# Editing a nanobody against a Terrabacteria conserved domain protein

The target is a conserved domain protein from the Terrabacteria group, or possibly one domain of it: MNNKKELEQAEIHKTIWAIAEELRGTVDGWDFKQYVLGLLFYRFISENISSYINKIENKNGNTTFDFATTKDKDFESAKETLISEKGFYIKPSHLFKNVVKH

The starting nanobody, numbered sequentially along its chain: EVQLLESGGGLVQPGGSLRLSCAASGFTFSDYAMSWVRQAPGKGPEWVSGINRNGDSTYYAASVKGRFTISRDNSKNTLYLQMNSLRAEDTAVYYCARSFFMAQPDPGGPRGQGTLVTVSS

Computed backbone of the complex, before any changes:
Amino acid sequence: MNNKKELEQAEIHKTIWAIAEELRGTVDGWDFKQYVLGLLFYRFISENISSYINKIENKNGNTTFDFATTKDKDFESAKETLISEKGFYIKPSHLFKNVVKH
Amino acid sequence: EVQLLESGGGLVQPGGSLRLSCAASGFTFSDYAMSWVRQAPGKGPEWVSGINRNGDSTYYAASVKGRFTISRDNSKNTLYLQMNSLRAEDTAVYYCARSFFMAQPDPGGPRGQGTLVTVSS
Repeated sequence: MNNKKELEQAEIHKTIWAIAEELRGTVDGWDFKQYVLGLLFYRFISENISSYINKIENKNGNTTFDFATTKDKDFESAKETLISEKGFYIKPSHLFKNVVKH
Repeated sequence: EVQLLESGGGLVQPGGSLRLSCAASGFTFSDYAMSWVRQAPGKGPEWVSGINRNGDSTYYAASVKGRFTISRDNSKNTLYLQMNSLRAEDTAVYYCARSFFMAQPDPGGPRGQGTLVTVSS
């Protein structure tokens, strides 16, 4: 069932690109490209870390766990281990999906 | 010394109830998520339930959801598992554990001796 998430990502990318086309004449092309790439990268790493943690929890039998809905403090003790294993950490409140809600 | 002491197990008939307790000492209990893990004879450990630091988020394995309730009292350094509608397949030694994630016990963390729950006619 990964196809729904992939389609949603593709629609979001299409929407971002449509906005980019509307703004192209008013923003410097280099700065604009850096901004768009930064947003796409941020979204990607956000979803990547969330999926990684959810997969670990599901493998251990916690099939209803969703990292994005947890509290920042509840994973603070795991931060250093996740940085060591994954190379980065993003706390729940800073995940792309949580930032765009507000 | 970091310790976890489980109690409250025993022999109960199918459909019965038990309440397990876990007394924690030697560490700041309220800084850690906690979980219950059980091990039936001849089987590997099975995660049963988890609870976050302040107790407002709880998680359950599908096999116990709706029958078991995890809770904690941080003022007493105690974790609880209320087990209702017990079945023969719930027979196991039950352990409490500090959690690294909600369902993943802290590697190298403290282990108690567990408390035996036997569900039999």

All structures and binding outcomes here are computed predictions, with no measured affinities behind them.

## Round 1: Ala103 to Pro

In the binder's CDR3, Ala103 rests against target Asn62 and hydrogen-bonds through its backbone to target Glu57. How does proline fare here?

Prediction: The variant is expected to be a far weaker binder, so the starting design remains the current lead. No reliable pose emerges. Proline lacks a backbone NH and restricts the loop, which probably disrupts the bond to Glu57.

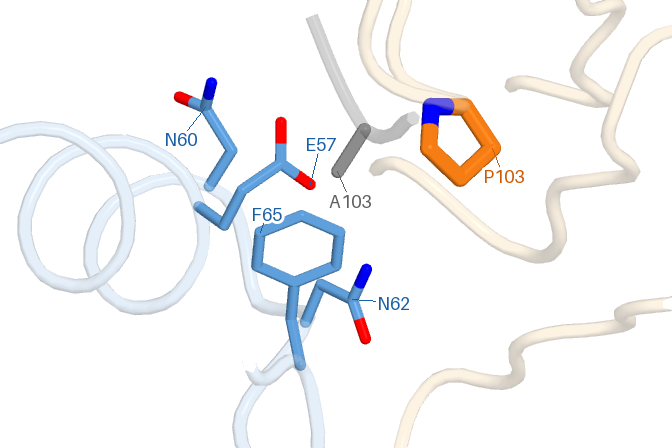
Ala103 to Pro, overlaid on the earlier pose, with the old side chain gray, the new one orange, and target Glu57, Asn60, Asn62 and Phe65 blue. Only one of the repeated predictions is pictured each time, with dashes for its possible hydrogen bonds; some don't hold up in repeat predictions, and the text doesn't count them.

## Round 2: Asn54 to Asp

Asn54 in CDR2 only grazes target Lys71. What happens when it takes on a negative charge?

Prediction: The edit outperforms in silico and gives the new current lead. Asp54 forms salt bridges with target Lys71 and Lys73, so matching their positive charge is the likely benefit.

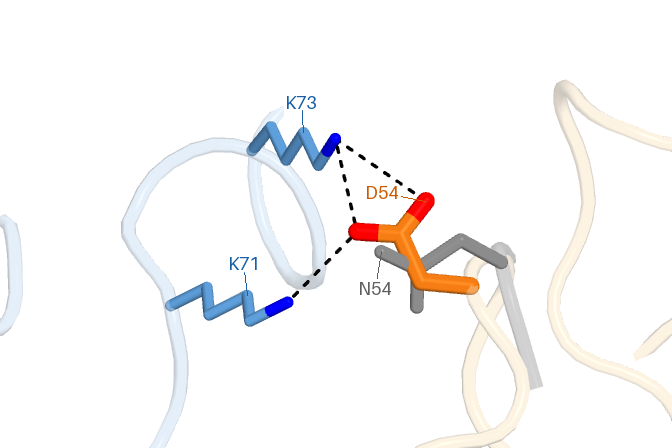
Asn54 to Asp, beside target Lys71 and Lys73.

## Round 3: Gln104 to Leu

Gln104 in CDR3 hydrogen-bonds to target Asn60. Does a nonpolar leucine make a difference?

Prediction: Expected binding is about the same, and the current lead keeps glutamine. Leucine only brushes Asn60, suggesting that the hydrogen bond contributes little.

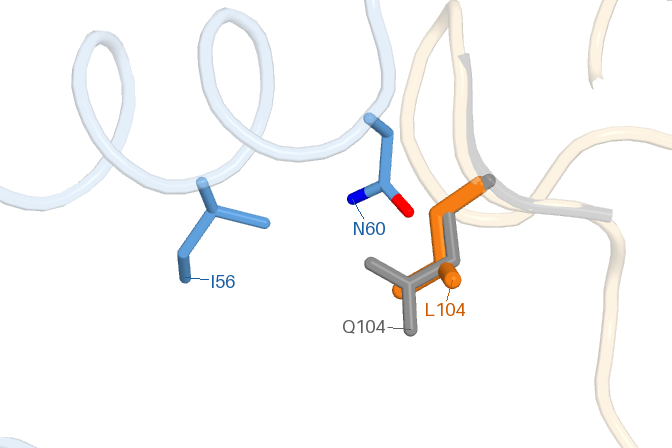
Gln104 to Leu, near target Ile56 and Asn60.

## Round 4: Phe100 to Gln

Phe100 in CDR3 lies against Ala78 and Thr81 on a target helix. How does a flexible, polar side chain compare?

Prediction: This variant is expected to be a stronger binder and becomes the current lead. Gln100 still touches Ala78 and now hydrogen-bonds to Thr81, while binder Tyr32 meets target Ser77. The threonine hydroxyl seems to favor a polar partner that can reach it.

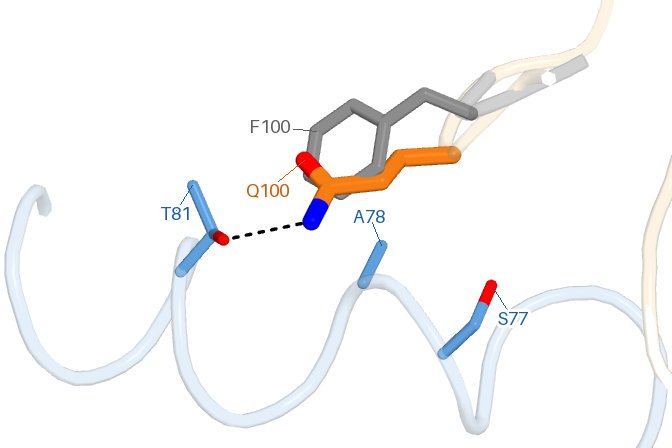
Phe100 to Gln, with target Ser77, Ala78 and Thr81.

## Round 5: Tyr32 to Phe

Tyr32 in CDR1 now leans on target Ser77. What follows from removing its hydroxyl?

Prediction: The variant ties with the current lead in silico, and tyrosine stays. Phe32 has no lasting target contact, and binder Gln100 shifts its packing from target Ala78 to Thr81. The tyrosine's contact appears dispensable.

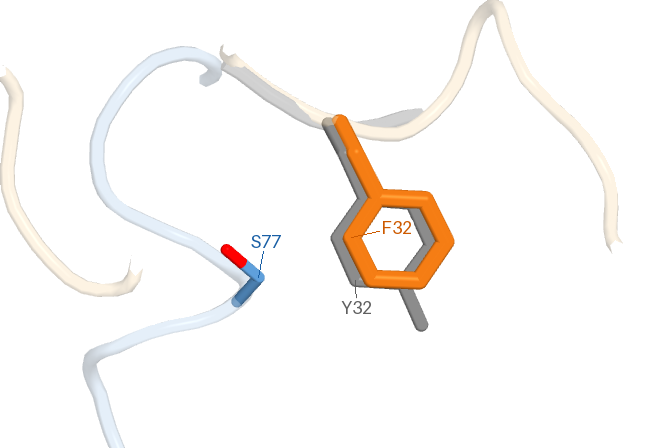
Tyr32 to Phe, near target Ser77.

## Round 6: Arg53 to Lys

Arg53 in CDR2 lies along target Lys73, hydrogen-bonds to its backbone and forms a salt bridge with target Glu76. How does a different positive residue do?

Prediction: Little changes in expected binding, so arginine is retained. Lysine preserves the Lys73 contacts but not the Glu76 bridge. Elsewhere, losses such as the bridge from binder Asp54 to target Lys71 may be offset by new CDR3 contacts with target Glu57 and Asn60.

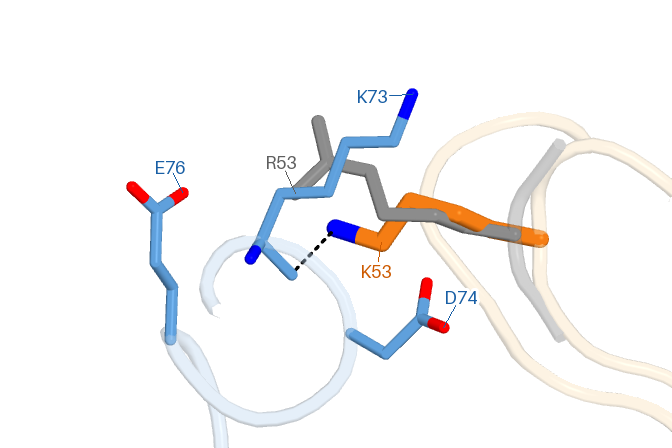
Arg53 to Lys, with target Lys73, Asp74 and Glu76.

## Round 7: Asn52 to Asp

Asn52 in CDR2 sits against target Asp74 and hydrogen-bonds to it. What does swapping amide for acid do here?

Prediction: It underperforms in silico by a wide margin and is dropped. Asp52 still touches Asp74, but the hydrogen bond gives way to neighboring negative charges, which probably repel.

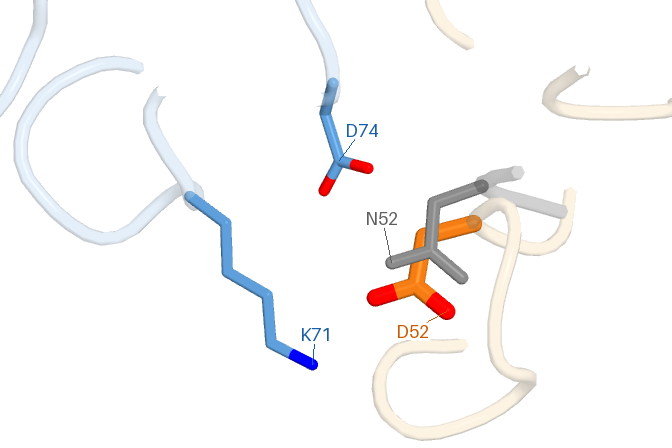
Asn52 to Asp, beside target Lys71 and Asp74.

## Round 8: Met102 to Phe

Met102 in CDR3 nestles against target Phe65 and Asp74, with its backbone bonded to target Glu57. How is an aromatic ring received?

Prediction: A comparable binder is expected, and the current lead is unchanged. Phe102 keeps those contacts and also reaches target Phe75. The site seems to accept either hydrophobic shape.

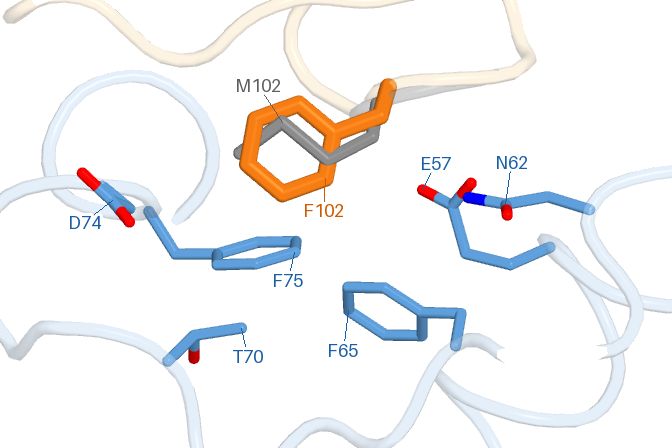
Met102 to Phe, among target Glu57, Phe65, Asp74 and Phe75.

## Round 9: Asp54 to Arg

Binder Asp54 pairs with target Lys71 and Lys73. What if its charge is reversed?

Prediction: The result is expected to be a much weaker binder, so aspartate stays. Arg54 finds a salt bridge with target Asp74 but presses its positive charge against Lys71. That repulsion and the lost lysine pairings likely outweigh the new bridge.

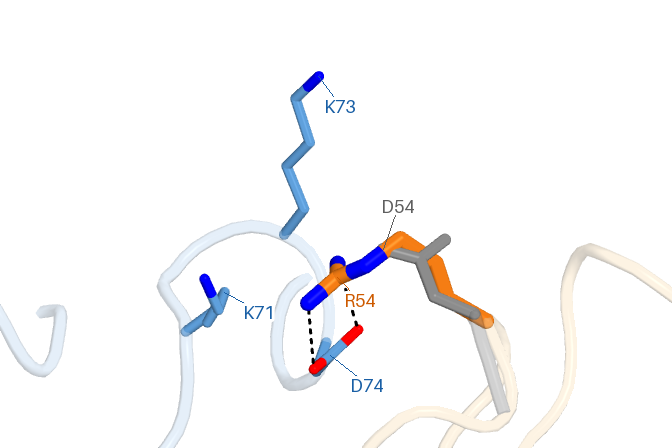
Asp54 to Arg, with target Lys71, Lys73 and Asp74.

## Round 10: Met102 to Lys

Binder Met102 contacts target Phe65, Asp74 and Glu57. How does lysine, similarly flexible but charged, suit these aromatic and acidic neighbors?

Prediction: Lysine heavily underperforms in silico and is not kept. With no dependable pose, its contacts cannot be read. Since methionine and phenylalanine both suit the site, the cost of burying a charge is a plausible cause.

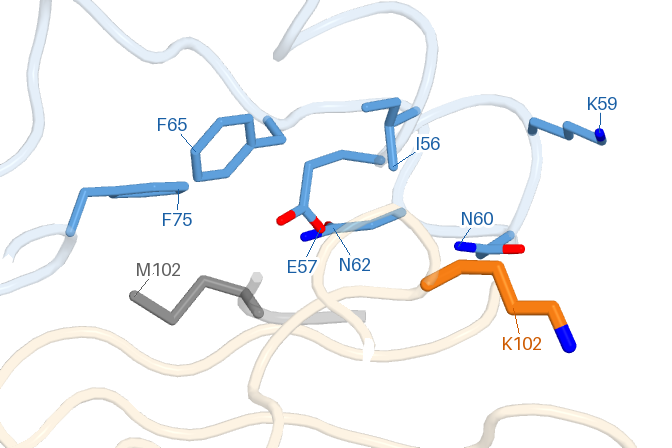
Met102 to Lys, overlaid on the earlier pose near target Glu57, Asn60, Phe65 and Phe75.

## Round 11: Arg53 to Glu

Binder Arg53 engages target Lys73 and Glu76, which carry opposite charges. How does glutamate do in its place?

Prediction: A weaker binder is expected, and the current lead stands. Glu53 gives up those contacts and lies against the like-charged target Asp74, while binder Gln100 loses hold of target Ala78 and Thr81. Given that lysine is tolerated, this position appears to prefer positive charge.

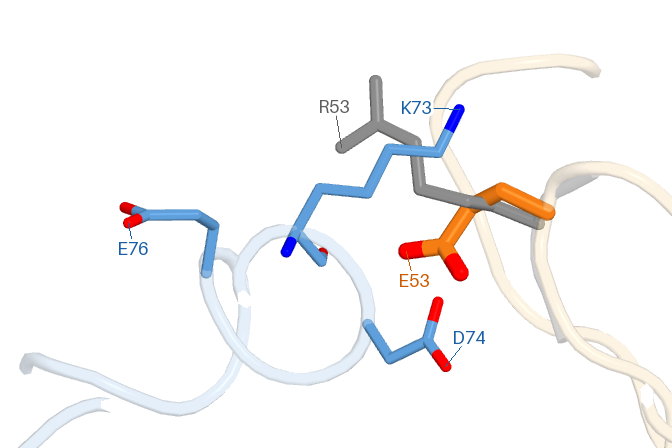
Arg53 to Glu, near target Lys73, Asp74 and Glu76.

## Round 12: Ala33 to Asn

Ala33 in CDR1 makes no consistent contact with the target. What does a somewhat longer, polar residue do?

Prediction: Asparagine outperforms alanine in silico and joins the current lead. Asn33 hydrogen-bonds to the backbone of target Asp74, apparently using a polar group that alanine's methyl cannot engage.

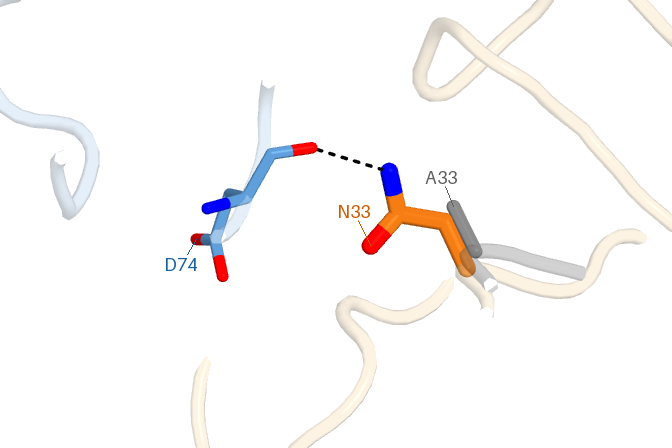
Ala33 to Asn, beside target Asp74.

## Round 13: Met102 to Lys, with Asn33 in place

Binder Met102 still touches target Phe65 and Asp74 and bonds to target Glu57. Does lysine behave differently in the updated design?

Prediction: Again it is expected to be a far weaker binder, and methionine stays. This time the pose shifts: Lys102 keeps the backbone bond but lies against target Ile56 and Asn60. Its departure from Phe65 fits a site that disfavors buried charge.

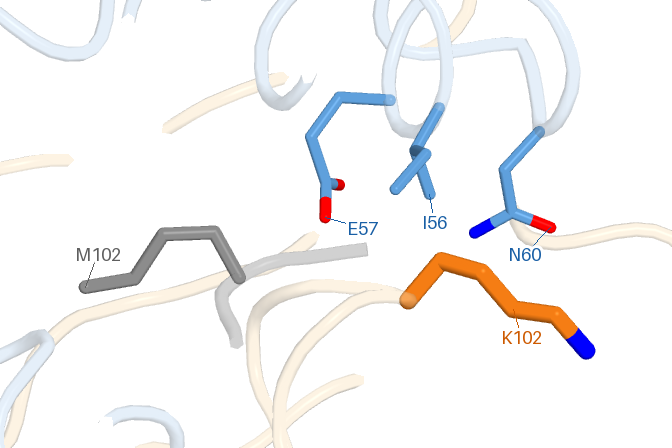
Met102 to Lys, with the old binder overlaid on the new pose beside target Ile56, Glu57 and Asn60.

## Round 14: Asn33 to Tyr

Binder Asn33 bonds to the backbone of target Asp74. How does a larger hydrogen-bonding residue compare?

Prediction: Tyrosine underperforms sharply in silico and is set aside. It touches Asp74 and bonds to the backbones of target Asp74 and Phe75. However, binder Arg53, Asp54 and Gln100 lose contacts with target Lys73, Lys71 and Ser77, respectively, so the ring's bulk may unsettle neighboring loops.

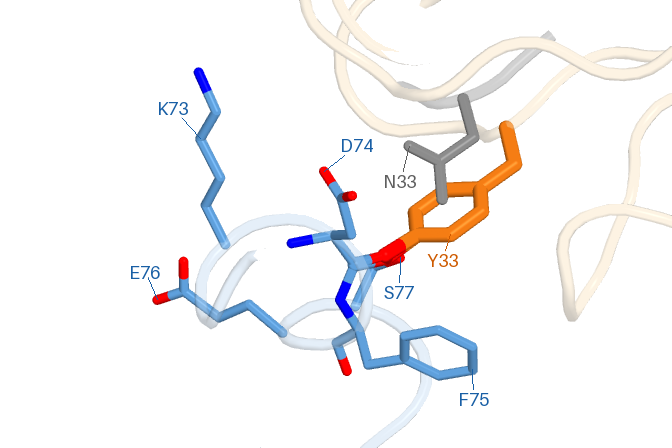
Asn33 to Tyr, along target Lys73 through Ser77.

## Round 15: Tyr59 to Ile

Tyr59 in CDR2 rests on the target's loop residues Asn62 and Phe65. What is the effect of a branched aliphatic side chain?

Prediction: This is expected to be a much weaker binder, leaving the current lead in place. Ile59 touches only Asn62. Binder Met102 also loses Phe65, and framework Trp47 moves from target Gly61 and Asn62 to Asn60. The tyrosine ring probably supports this whole patch.

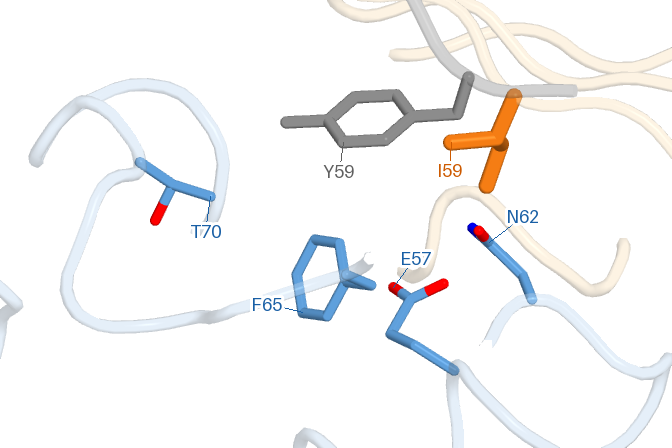
Tyr59 to Ile, with target Glu57, Asn62, Phe65 and Thr70.

## Round 16: Gln100 to Arg

Binder Gln100 now touches target Ser77 and Ala78, and hydrogen-bonds to target Thr81 and the Ser77 backbone. What do extra length and a positive charge bring?

Prediction: Arginine outperforms in silico, and this variant becomes the current lead. Arg100 leaves Ser77 but keeps the Ala78 and Thr81 contacts and adds a salt bridge with target Glu85, the likely source of the gain. The backbone of binder Gln104 also bonds to target Glu57.

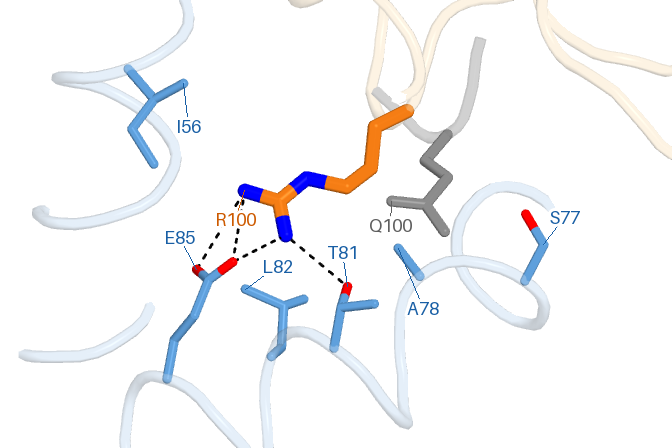
Gln100 to Arg, with target Ser77, Ala78, Thr81 and Glu85.

## Round 17: Arg100 to Phe

Binder Arg100 spans target Ala78, Thr81 and Glu85. How does the starting phenylalanine fare in this setting?

Prediction: The reversion is expected to be a weaker binder and is not adopted. Phe100 lies against Ala78 and Thr81 without the hydrogen bond or salt bridge, and binder Arg53 loses its bridge to target Glu76. Packing alone seems to offer less here.

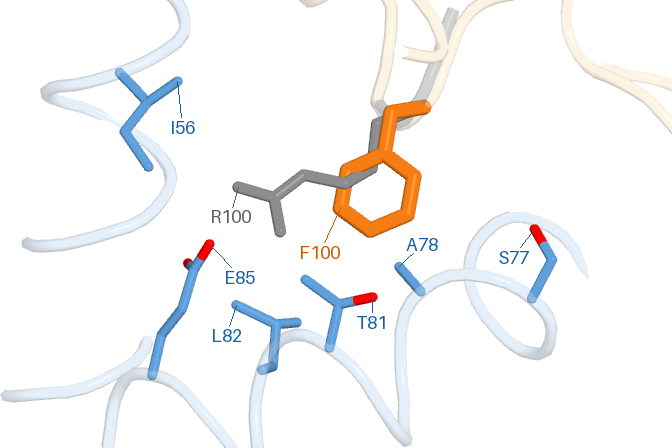
Arg100 to Phe, near target Ala78, Thr81 and Glu85.

## Round 18: Arg100 to Asn

Binder Arg100 touches target Ala78 and makes polar contacts with target Thr81 and Glu85. What about a compact amide?

Prediction: Asparagine underperforms in silico, so arginine remains. Asn100 touches only Ala78, and binder Phe101 and Gln104 lose contacts with target Glu57. Polarity apparently needs enough length to reach its partners.

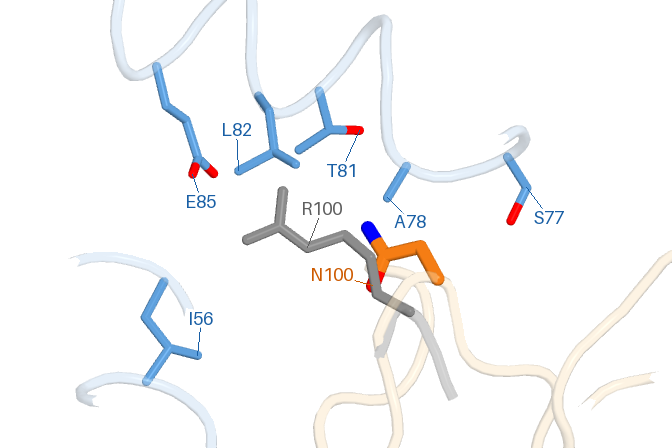
Arg100 to Asn, near target Ala78, Thr81 and Glu85.

## What this target wants from a binder

The best design of the series carries Ala33 to Asn, Asn54 to Asp and Phe100 to Arg. Its interface is modelled with confidence, and it is expected to be a far stronger binder than the start.

Its sequence: EVQLLESGGGLVQPGGSLRLSCAASGFTFSDYNMSWVRQAPGKGPEWVSGINRDGDSTYYAASVKGRFTISRDNSKNTLYLQMNSLRAEDTAVYYCARSRFMAQPDPGGPRGQGTLVTVSS

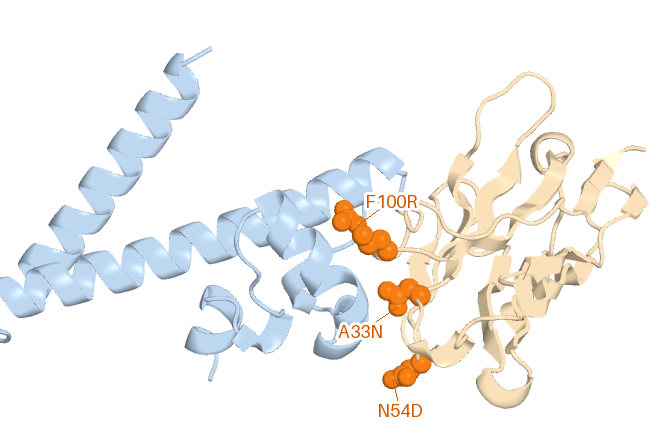
The whole final complex, with the target pale blue, the binder pale orange and side chains that differ from the start as orange spheres.

The predictions favor a hydrophobic center. Binder Phe101, never edited here, sits among target Ile53, Ile56, Phe75, Ala78 and Leu82. Methionine or phenylalanine at binder position 102 joins the ring of Tyr59 on target Phe65, while framework Trp47 covers target Gly61 and Asn62. The backbone of binder residues 102 to 104 hydrogen-bonds to target Glu57.

Around that center, they favor matched polar partners. Binder Asp54 and the unedited Asp56 meet target Lys73 and Lys71, and arginine or lysine suits binder position 53. Small neutral amides at binder positions 33 and 52 engage target Asp74, and a long, positive side chain at 100 reaches target Thr81 and Glu85. Binder positions 32 and 104 tolerate the edits tried.

On the binder, the predictions disfavor proline at 103, lysine at 102, acids at 52 or 53, arginine at 54, a bulky ring at 33, isoleucine at 59, and trading Arg100 for a short or nonpolar residue.